# Mutating a minibinder against phosphate propanoyltransferase

Our target was phosphate propanoyltransferase from Eubacteriales: MKNTTHVIISNRHIHLNREACDILFGKGYELTVKRPMAPPIFAANETVTLKGPKGEISGVRVLGPLRSYTQVEILRADNFVLGIEAPVRISGSKDLAPLTVIGPCGRIDFDSVAMVALRHIHFTPEQAAEYGLQKDQMVQVKVSGERQLIFGDVQVVFTDGMEEPMMHVDVEEANAASIHPMDIVEILPQE

The starting binder was: GVKNILKEILELDLDTEQDYFDELYYYAYFYYRENKGNPKAVAEIREEFSKLSDELREYFASQ

Backbone model:
Amino acid sequence: MKNTTHVIISNRHIHLNREACDILFGKGYELTVKRPMAPPIFAANETVTLKGPKGEISGVRVLGPLRSYTQVEILRADNFVLGIEAPVRISGSKDLAPLTVIGPCGRIDFDSVAMVALRHIHFTPEQAAEYGLQKDQMVQVKVSGERQLIFGDVQVVFTDGMEEPMMHVDVEEANAASIHPMDIVEILPQE
Amino acid sequence: GVKNILKEILELDLDTEQDYFDELYYYAYFYYRENKGNPKAVAEIREEFSKLSDELREYFASQ
């Protein structure tokens, strides 16, 4: 059974649906590519400002292409700056934290948009089978190195079109384990 | 090449220190994707971008 994967590090960012993009950037606005990421995802040149009851965070990266939903992913420490309590969730979850998103052409007061991303590994169903893993299974991941750490509660997420499995962590998680870009990490059974 | 990446990144007028690390992460993934059929090249890329990450951290620590 295969048991290793590369890991990528994600900072705070936002995914937009068509409606939100229109309001924030103008009707019919098309995001422009700054850098390609895991296909089809790209970092857009566009940014937004996040505004909460206690403060703002500017320069928040938009990731494209547009999705069927709008979702803000923040770092856990960002809750203190914004004055919110974003839950730890997987993409596409409901019952998220409220937050105002500000673009150059408008703003939106969302009732449910902000989360802290649960650490996860993207697999196709075929790849997961090679690892002996099931959809939504929780695993542990060992990061070897100068700040060795085992992450629990790493969710297996099925994603079509993955050329290989890829673990996602946020900046705070990467710093805790001294992860460098594209490090290789070891998947362990949870328990 | 890879050595010039840090100079290119530092010439960008970005808002935060983390924005500069985000640029480095984007480059790391790009080079990984371009070389993913070659395990030796992938290992070299990981090592080089680890060094660049440390250099960028040291740069900001000296500011």

Every structure and binding outcome here was predicted by computation rather than measured.

## Phe30 to Lys, Ser53 to Tyr

With these binder mutations, predicted affinity was about maintained, so the starting design remained the template, meaning the best design so far. Position 30 made no lasting target contact either way. Ser53 had grazed the target's His180, whereas tyrosine lay against His180 and Pro181, but the pair brought no net gain.

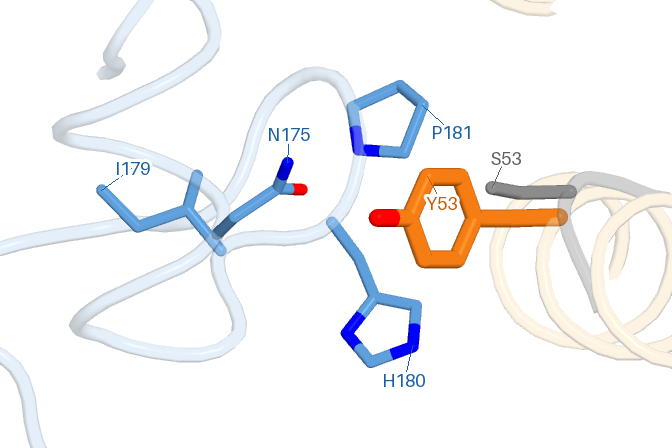
Ser53 to Tyr near target His180 and Pro181, with the old side chain gray, the new one orange and target residues blue. Only one of the repeated predictions is pictured each time, with dashes for its possible hydrogen bonds; only those that persist from model to model count as bonds in the text.

## Tyr32 to His, Lys36 to Arg

Predicted binding went down against the template. Tyr32 had hydrogen-bonded to the target's His6 and Glu164, and Lys36 had formed salt bridges with its Glu163 and Glu164. The mutant could not be placed reliably, perhaps because the replacements fitted that polar patch less well.

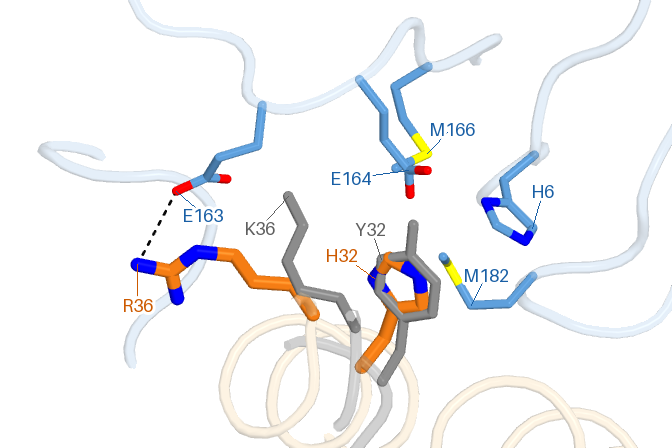
Tyr32 to His and Lys36 to Arg near target His6, Glu163 and Glu164.

## Tyr25 to Gln, Tyr32 to Gln, Ser50 to Ala, Ser53 to His

This set was predicted to enhance affinity, and the mutant became the template. Gln25 kept tyrosine's contacts with target Ile9 and Pro181, added Ile8, and hydrogen-bonded to the Ile9 backbone, a natural role for a slender side chain ending in an amide. Gln32 kept target His6 and Met182 but gave up Glu164. Ala50 stayed against target His180, while His53 settled onto His180 and Pro181.

The binder also shifted. Its Asp15 and Asp19 gained salt bridges to target Arg61, and its Thr16 met target Gly59, while its Gln18 and Asp22 lost target Val171 and Asn11, respectively. We cannot credit any single mutation.

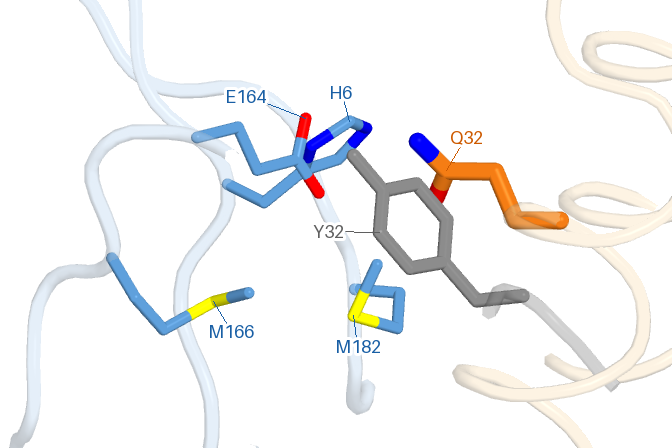
Tyr32 to Gln near target His6, Glu164 and Met182.

## Gln25 to Ile, Tyr26 to Glu, Tyr29 to Arg, Asp54 to Thr

Here, predicted affinity worsened sharply, and no dependable pose emerged. Tyr26 had rested on target Arg35 and Pro36, and Tyr29 on target Met166 and Met182, where a charge probably fitted poorly. Isoleucine also lacked Gln25's amide, and Asp54's hydrogen bond to target His180 was put at risk.

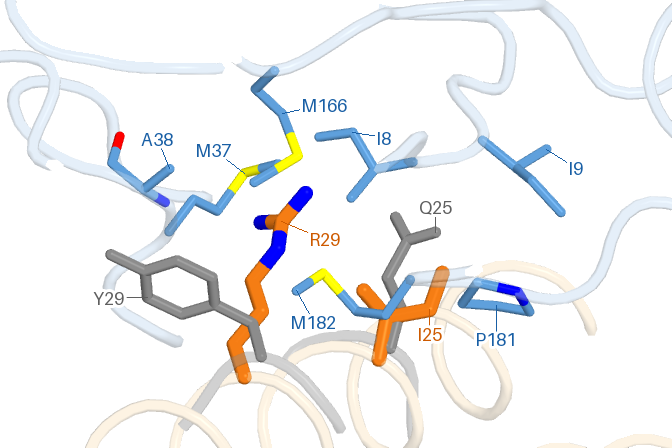
Tyr29 to Arg and Gln25 to Ile, overlaid on the template's pose, near target Ile9, Met166 and Met182.

## Tyr26 to Met, Tyr29 to Leu

Computed binding fell far below the template's, leaving the binder's position uncertain. Notice that both replacements were hydrophobic. That suggests greasiness alone was insufficient, and that at least one site favored tyrosine's broad ring.

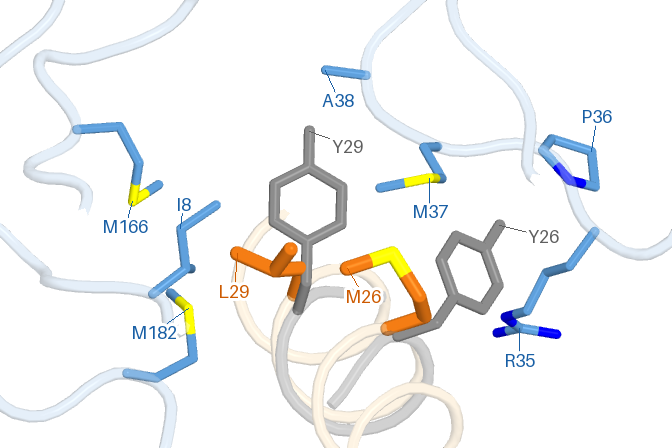
Tyr29 to Leu and Tyr26 to Met near target Arg35, Pro36 and Met182.

## Gln25 to Lys, Tyr26 to Trp

This pair was predicted to reduce affinity greatly, with no reliable pose. Lysine replaced an amide with a charge beside target Ile8 and Ile9, while tryptophan stayed aromatic but added bulk. Either could have been responsible.

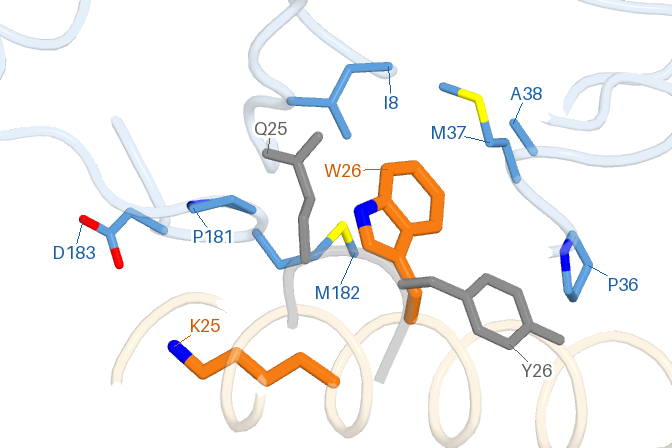
Tyr26 to Trp and Gln25 to Lys near target Ile8, Pro36 and Pro181.

## Asp15 to Met, Glu23 to Leu, Ala28 to Ser, His53 to Ser

Expected affinity worsened markedly, and the mutant's placement was doubtful. Asp15 and Glu23 had paired with target Arg61 and Arg35, so losing their charges plausibly hurt. So might losing His53's ring against target His180 and Pro181. Ala28 had only brushed target Met182.

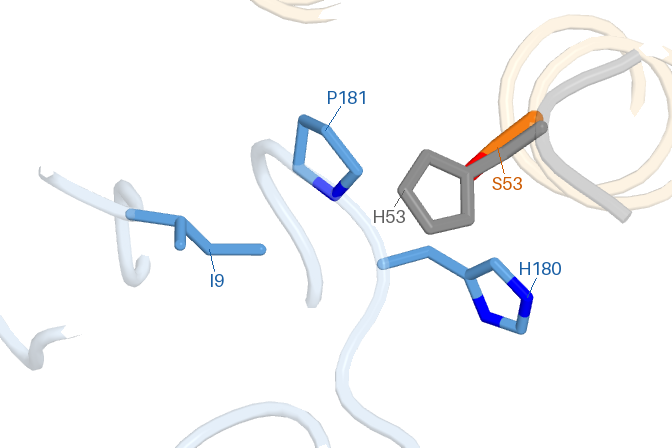
His53 to Ser near target His180 and Pro181.

## Gln18 to Asp, Gln25 to Asn

Modelled binding dropped steeply, without a trustworthy pose. Gln18 and Gln25 had hydrogen-bonded to the target backbone at Arg12 and Ile9. Both replacements were a carbon shorter and may have lacked the reach.

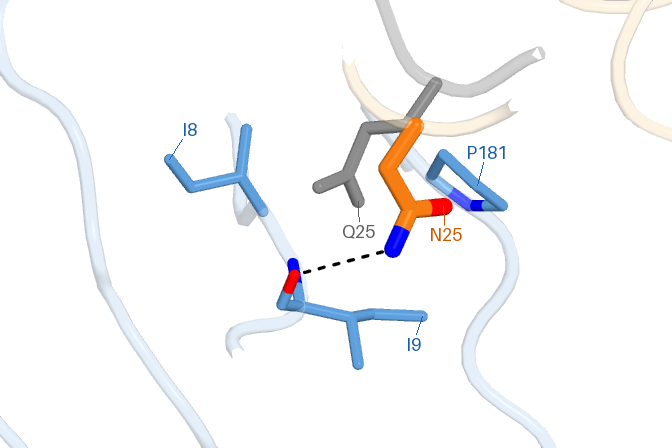
Gln25 to Asn near target Ile8, Ile9 and Pro181.

## Asp19 to Ala, Tyr26 to His

These mutations were predicted to reduce affinity, and the pose became uncertain. Alanine could not keep Asp19's salt bridge to target Arg61, and histidine offered target Arg35 and Pro36 a smaller, more polar ring. Both may have contributed.

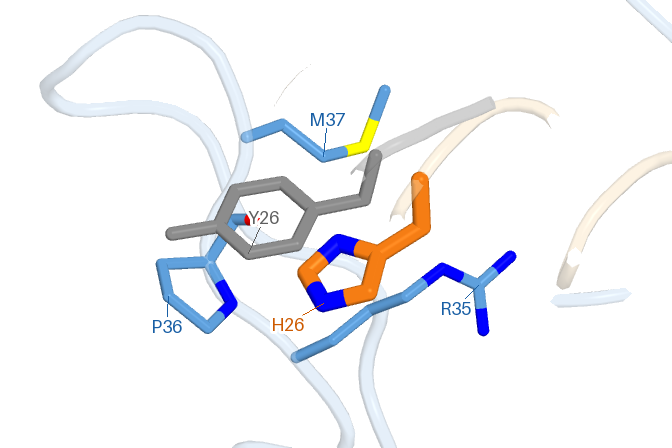
Tyr26 to His near target Arg35 and Pro36.

## Glu23 to Gln, Arg33 to Leu

Predicted affinity worsened, although both positions stayed in contact. Gln23 hydrogen-bonded to target Arg35 and Leu33 leaned on target Glu163, where each predecessor had made a salt bridge. The binder's Lys36 picked up a bridge to Glu163, and its Thr16 left target Gly59. Contact alone apparently did not replace the original charge pairing.

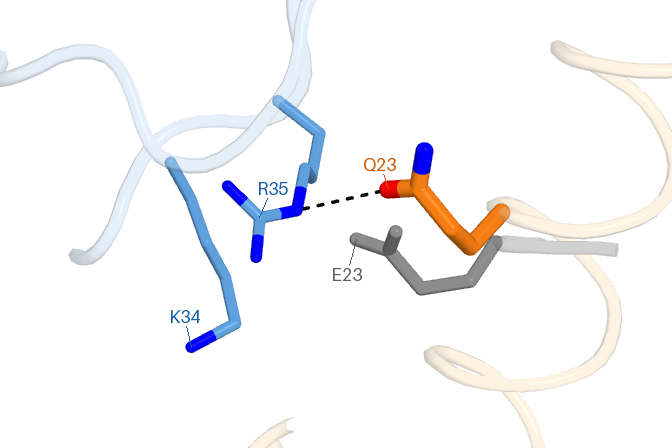
Glu23 to Gln near target Lys34 and Arg35.

## Tyr27 to Leu, Lys36 to Arg

Predicted binding went up, and both mutations entered the template. Tyr27 had only skimmed target Arg35, and neither new residue held a steady contact, so the contacts do not explain the gain. Recall that Arg36 had appeared in a losing mutant, with a different partner and template.

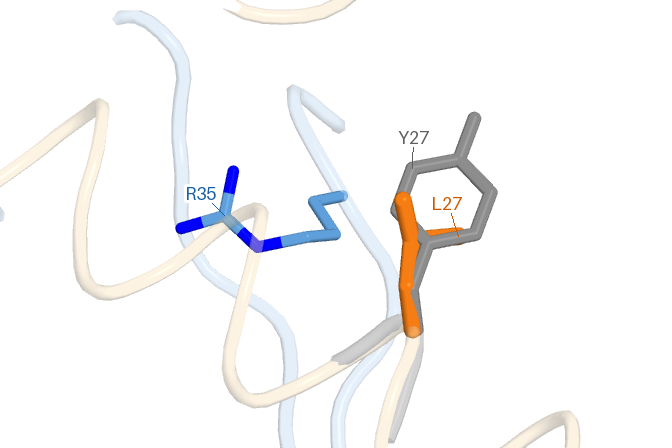
Tyr27 to Leu near target Arg35.

## Asp22 to Lys, Ala50 to Gly

This pair was predicted to cut affinity severely and gave no convincing pose. Asp22 had lain at the edge of target Arg35, which might repel lysine. Glycine removed the methyl group touching target His180 and may have loosened the binder's third helix.

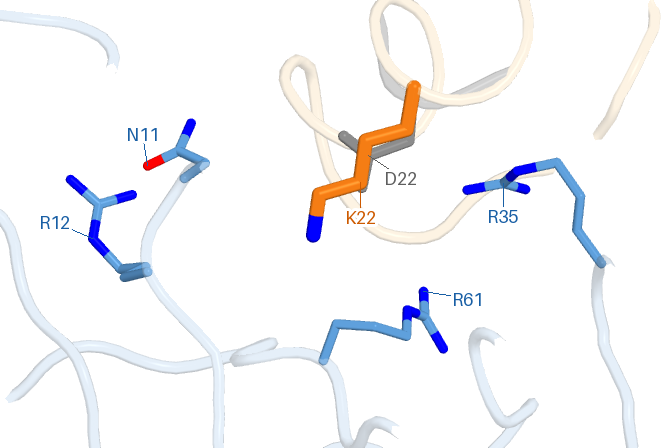
Asp22 to Lys, overlaid on the template's pose, near target Arg12, Arg35 and Arg61.

## Tyr29 to Leu, Arg33 to Lys, Ala50 to Met, Asp54 to Val

Computed affinity worsened greatly, and the new contacts could not be trusted. The ring against target Met166 and Met182 was gone again. Lysine kept the charge facing target Glu163, but beside target His180, methionine added bulk and valine removed a hydrogen-bonding group. We cannot separate these effects.

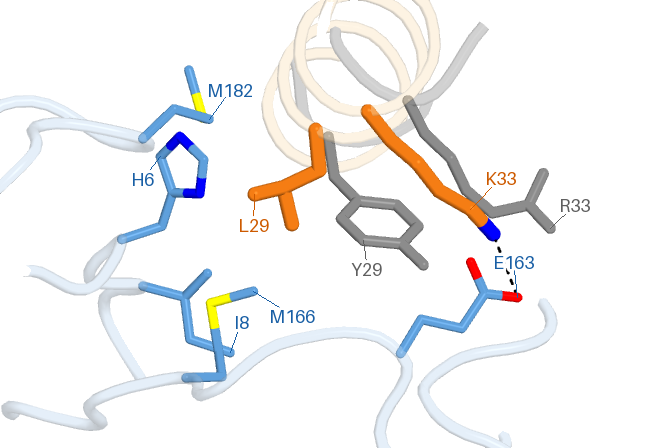
Tyr29 to Leu and Arg33 to Lys near target Glu163, Met166 and Met182.

## Gln25 to Asn, Arg57 to Lys

Expected binding was far down on the template, with no settled placement. Both swaps look conservative, yet asparagine may again have fallen short of the target's Ile9 backbone, and lysine may not have reproduced Arg57's hydrogen bond to target Asn175.

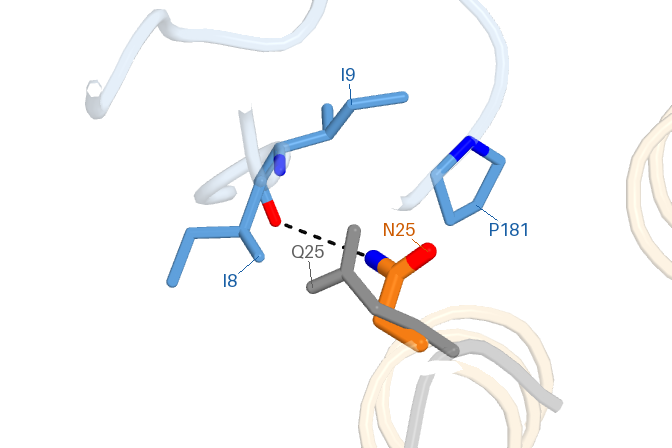
Gln25 to Asn beside target Ile8, Ile9 and Pro181.

## Ile9 to Val, Val42 to Ala

These binder mutations were predicted to enhance affinity greatly, and the mutant became the template. Neither position steadily touched the target before or after, so contacts offer no explanation. Smaller side chains might have adjusted how the binder's helices fitted together.

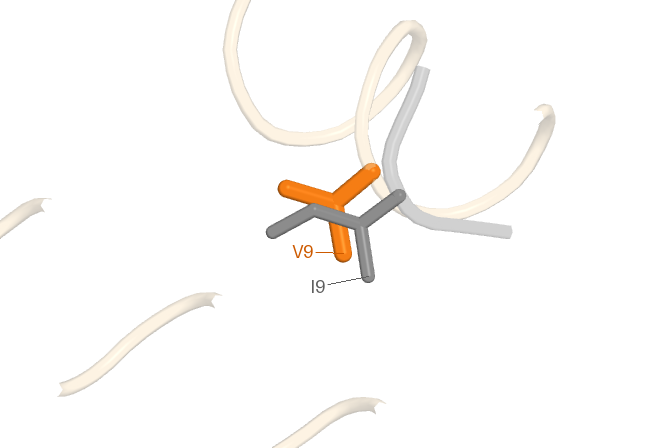
Binder Ile9 to Val, with no target residue close enough to draw.

## Asp22 to Glu, Glu23 to Asp, Arg46 to Lys, Arg57 to Tyr

Predicted affinity worsened drastically, and the pose was unreliable. Glu23 had paired with target Arg35, Arg46 had lain against target Ile184, and Arg57 had bonded to target Asn175; Asp22 had no steady partner. Only position 57 changed charge, so length and shape may also have mattered.

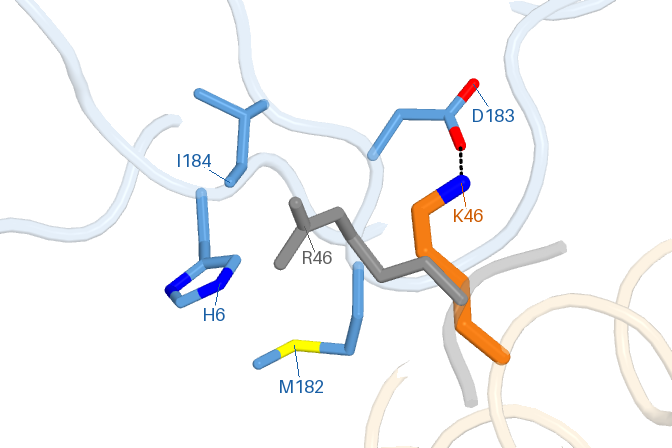
Arg46 to Lys near target Met182, Asp183 and Ile184.

## Glu8 to Lys, Glu34 to Lys

Modelled binding was essentially flat, and the template stayed. Neither binder position engaged the target with either charge, which probably explains the tolerance.

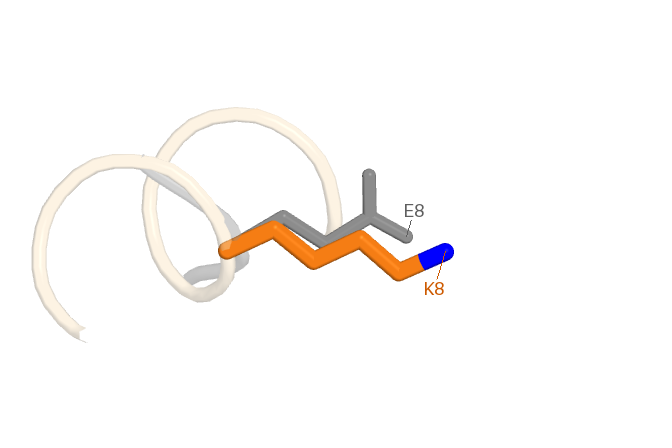
Glu8 to Lys, with no target residue close enough to draw.

## What the predictions favored

The best design came from Ile9 to Val and Val42 to Ala, carrying forward Gln25, Leu27, Gln32, Arg36, Ala50 and His53. It was predicted to bind far better than the start, with a confidently modelled interface.

Its sequence was: GVKNILKEVLELDLDTEQDYFDELQYLAYFYQRENRGNPKAAAEIREEFAKLHDELREYFASQ

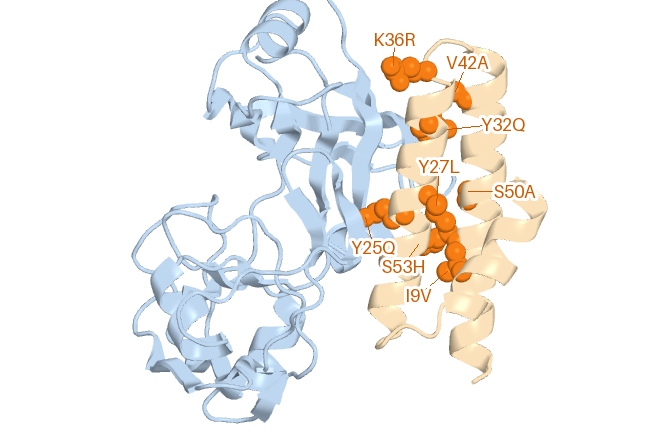
The final complex, with the target pale blue, the binder pale orange and side chains that differ from the start as orange spheres.

So what did this target want? Along the binder's second helix, the predictions favored glutamines at 18 and 25 to reach the target backbone, and at 32 to meet target His6. They favored tyrosines at 26 and 29 against the target's Arg35, Pro36 and methionines. Around these sat complementary charges: Asp19, Glu23 and Arg33 facing target Arg61, Arg35 and Glu163.

On the third helix, they favored a small Ala50, a His53 ring and a hydrogen-bonding Asp54 around target His180, with arginines at 46 and 57 reaching target Ile184 and Asn175. Trimming binder positions 9 and 42, away from the interface, also helped.

Because mutations always came in groups, these individual preferences are inferences. With that caution, the predictions argued against shortening the backbone-binding glutamines, replacing Tyr26 or Tyr29, or neutralizing the charged partners.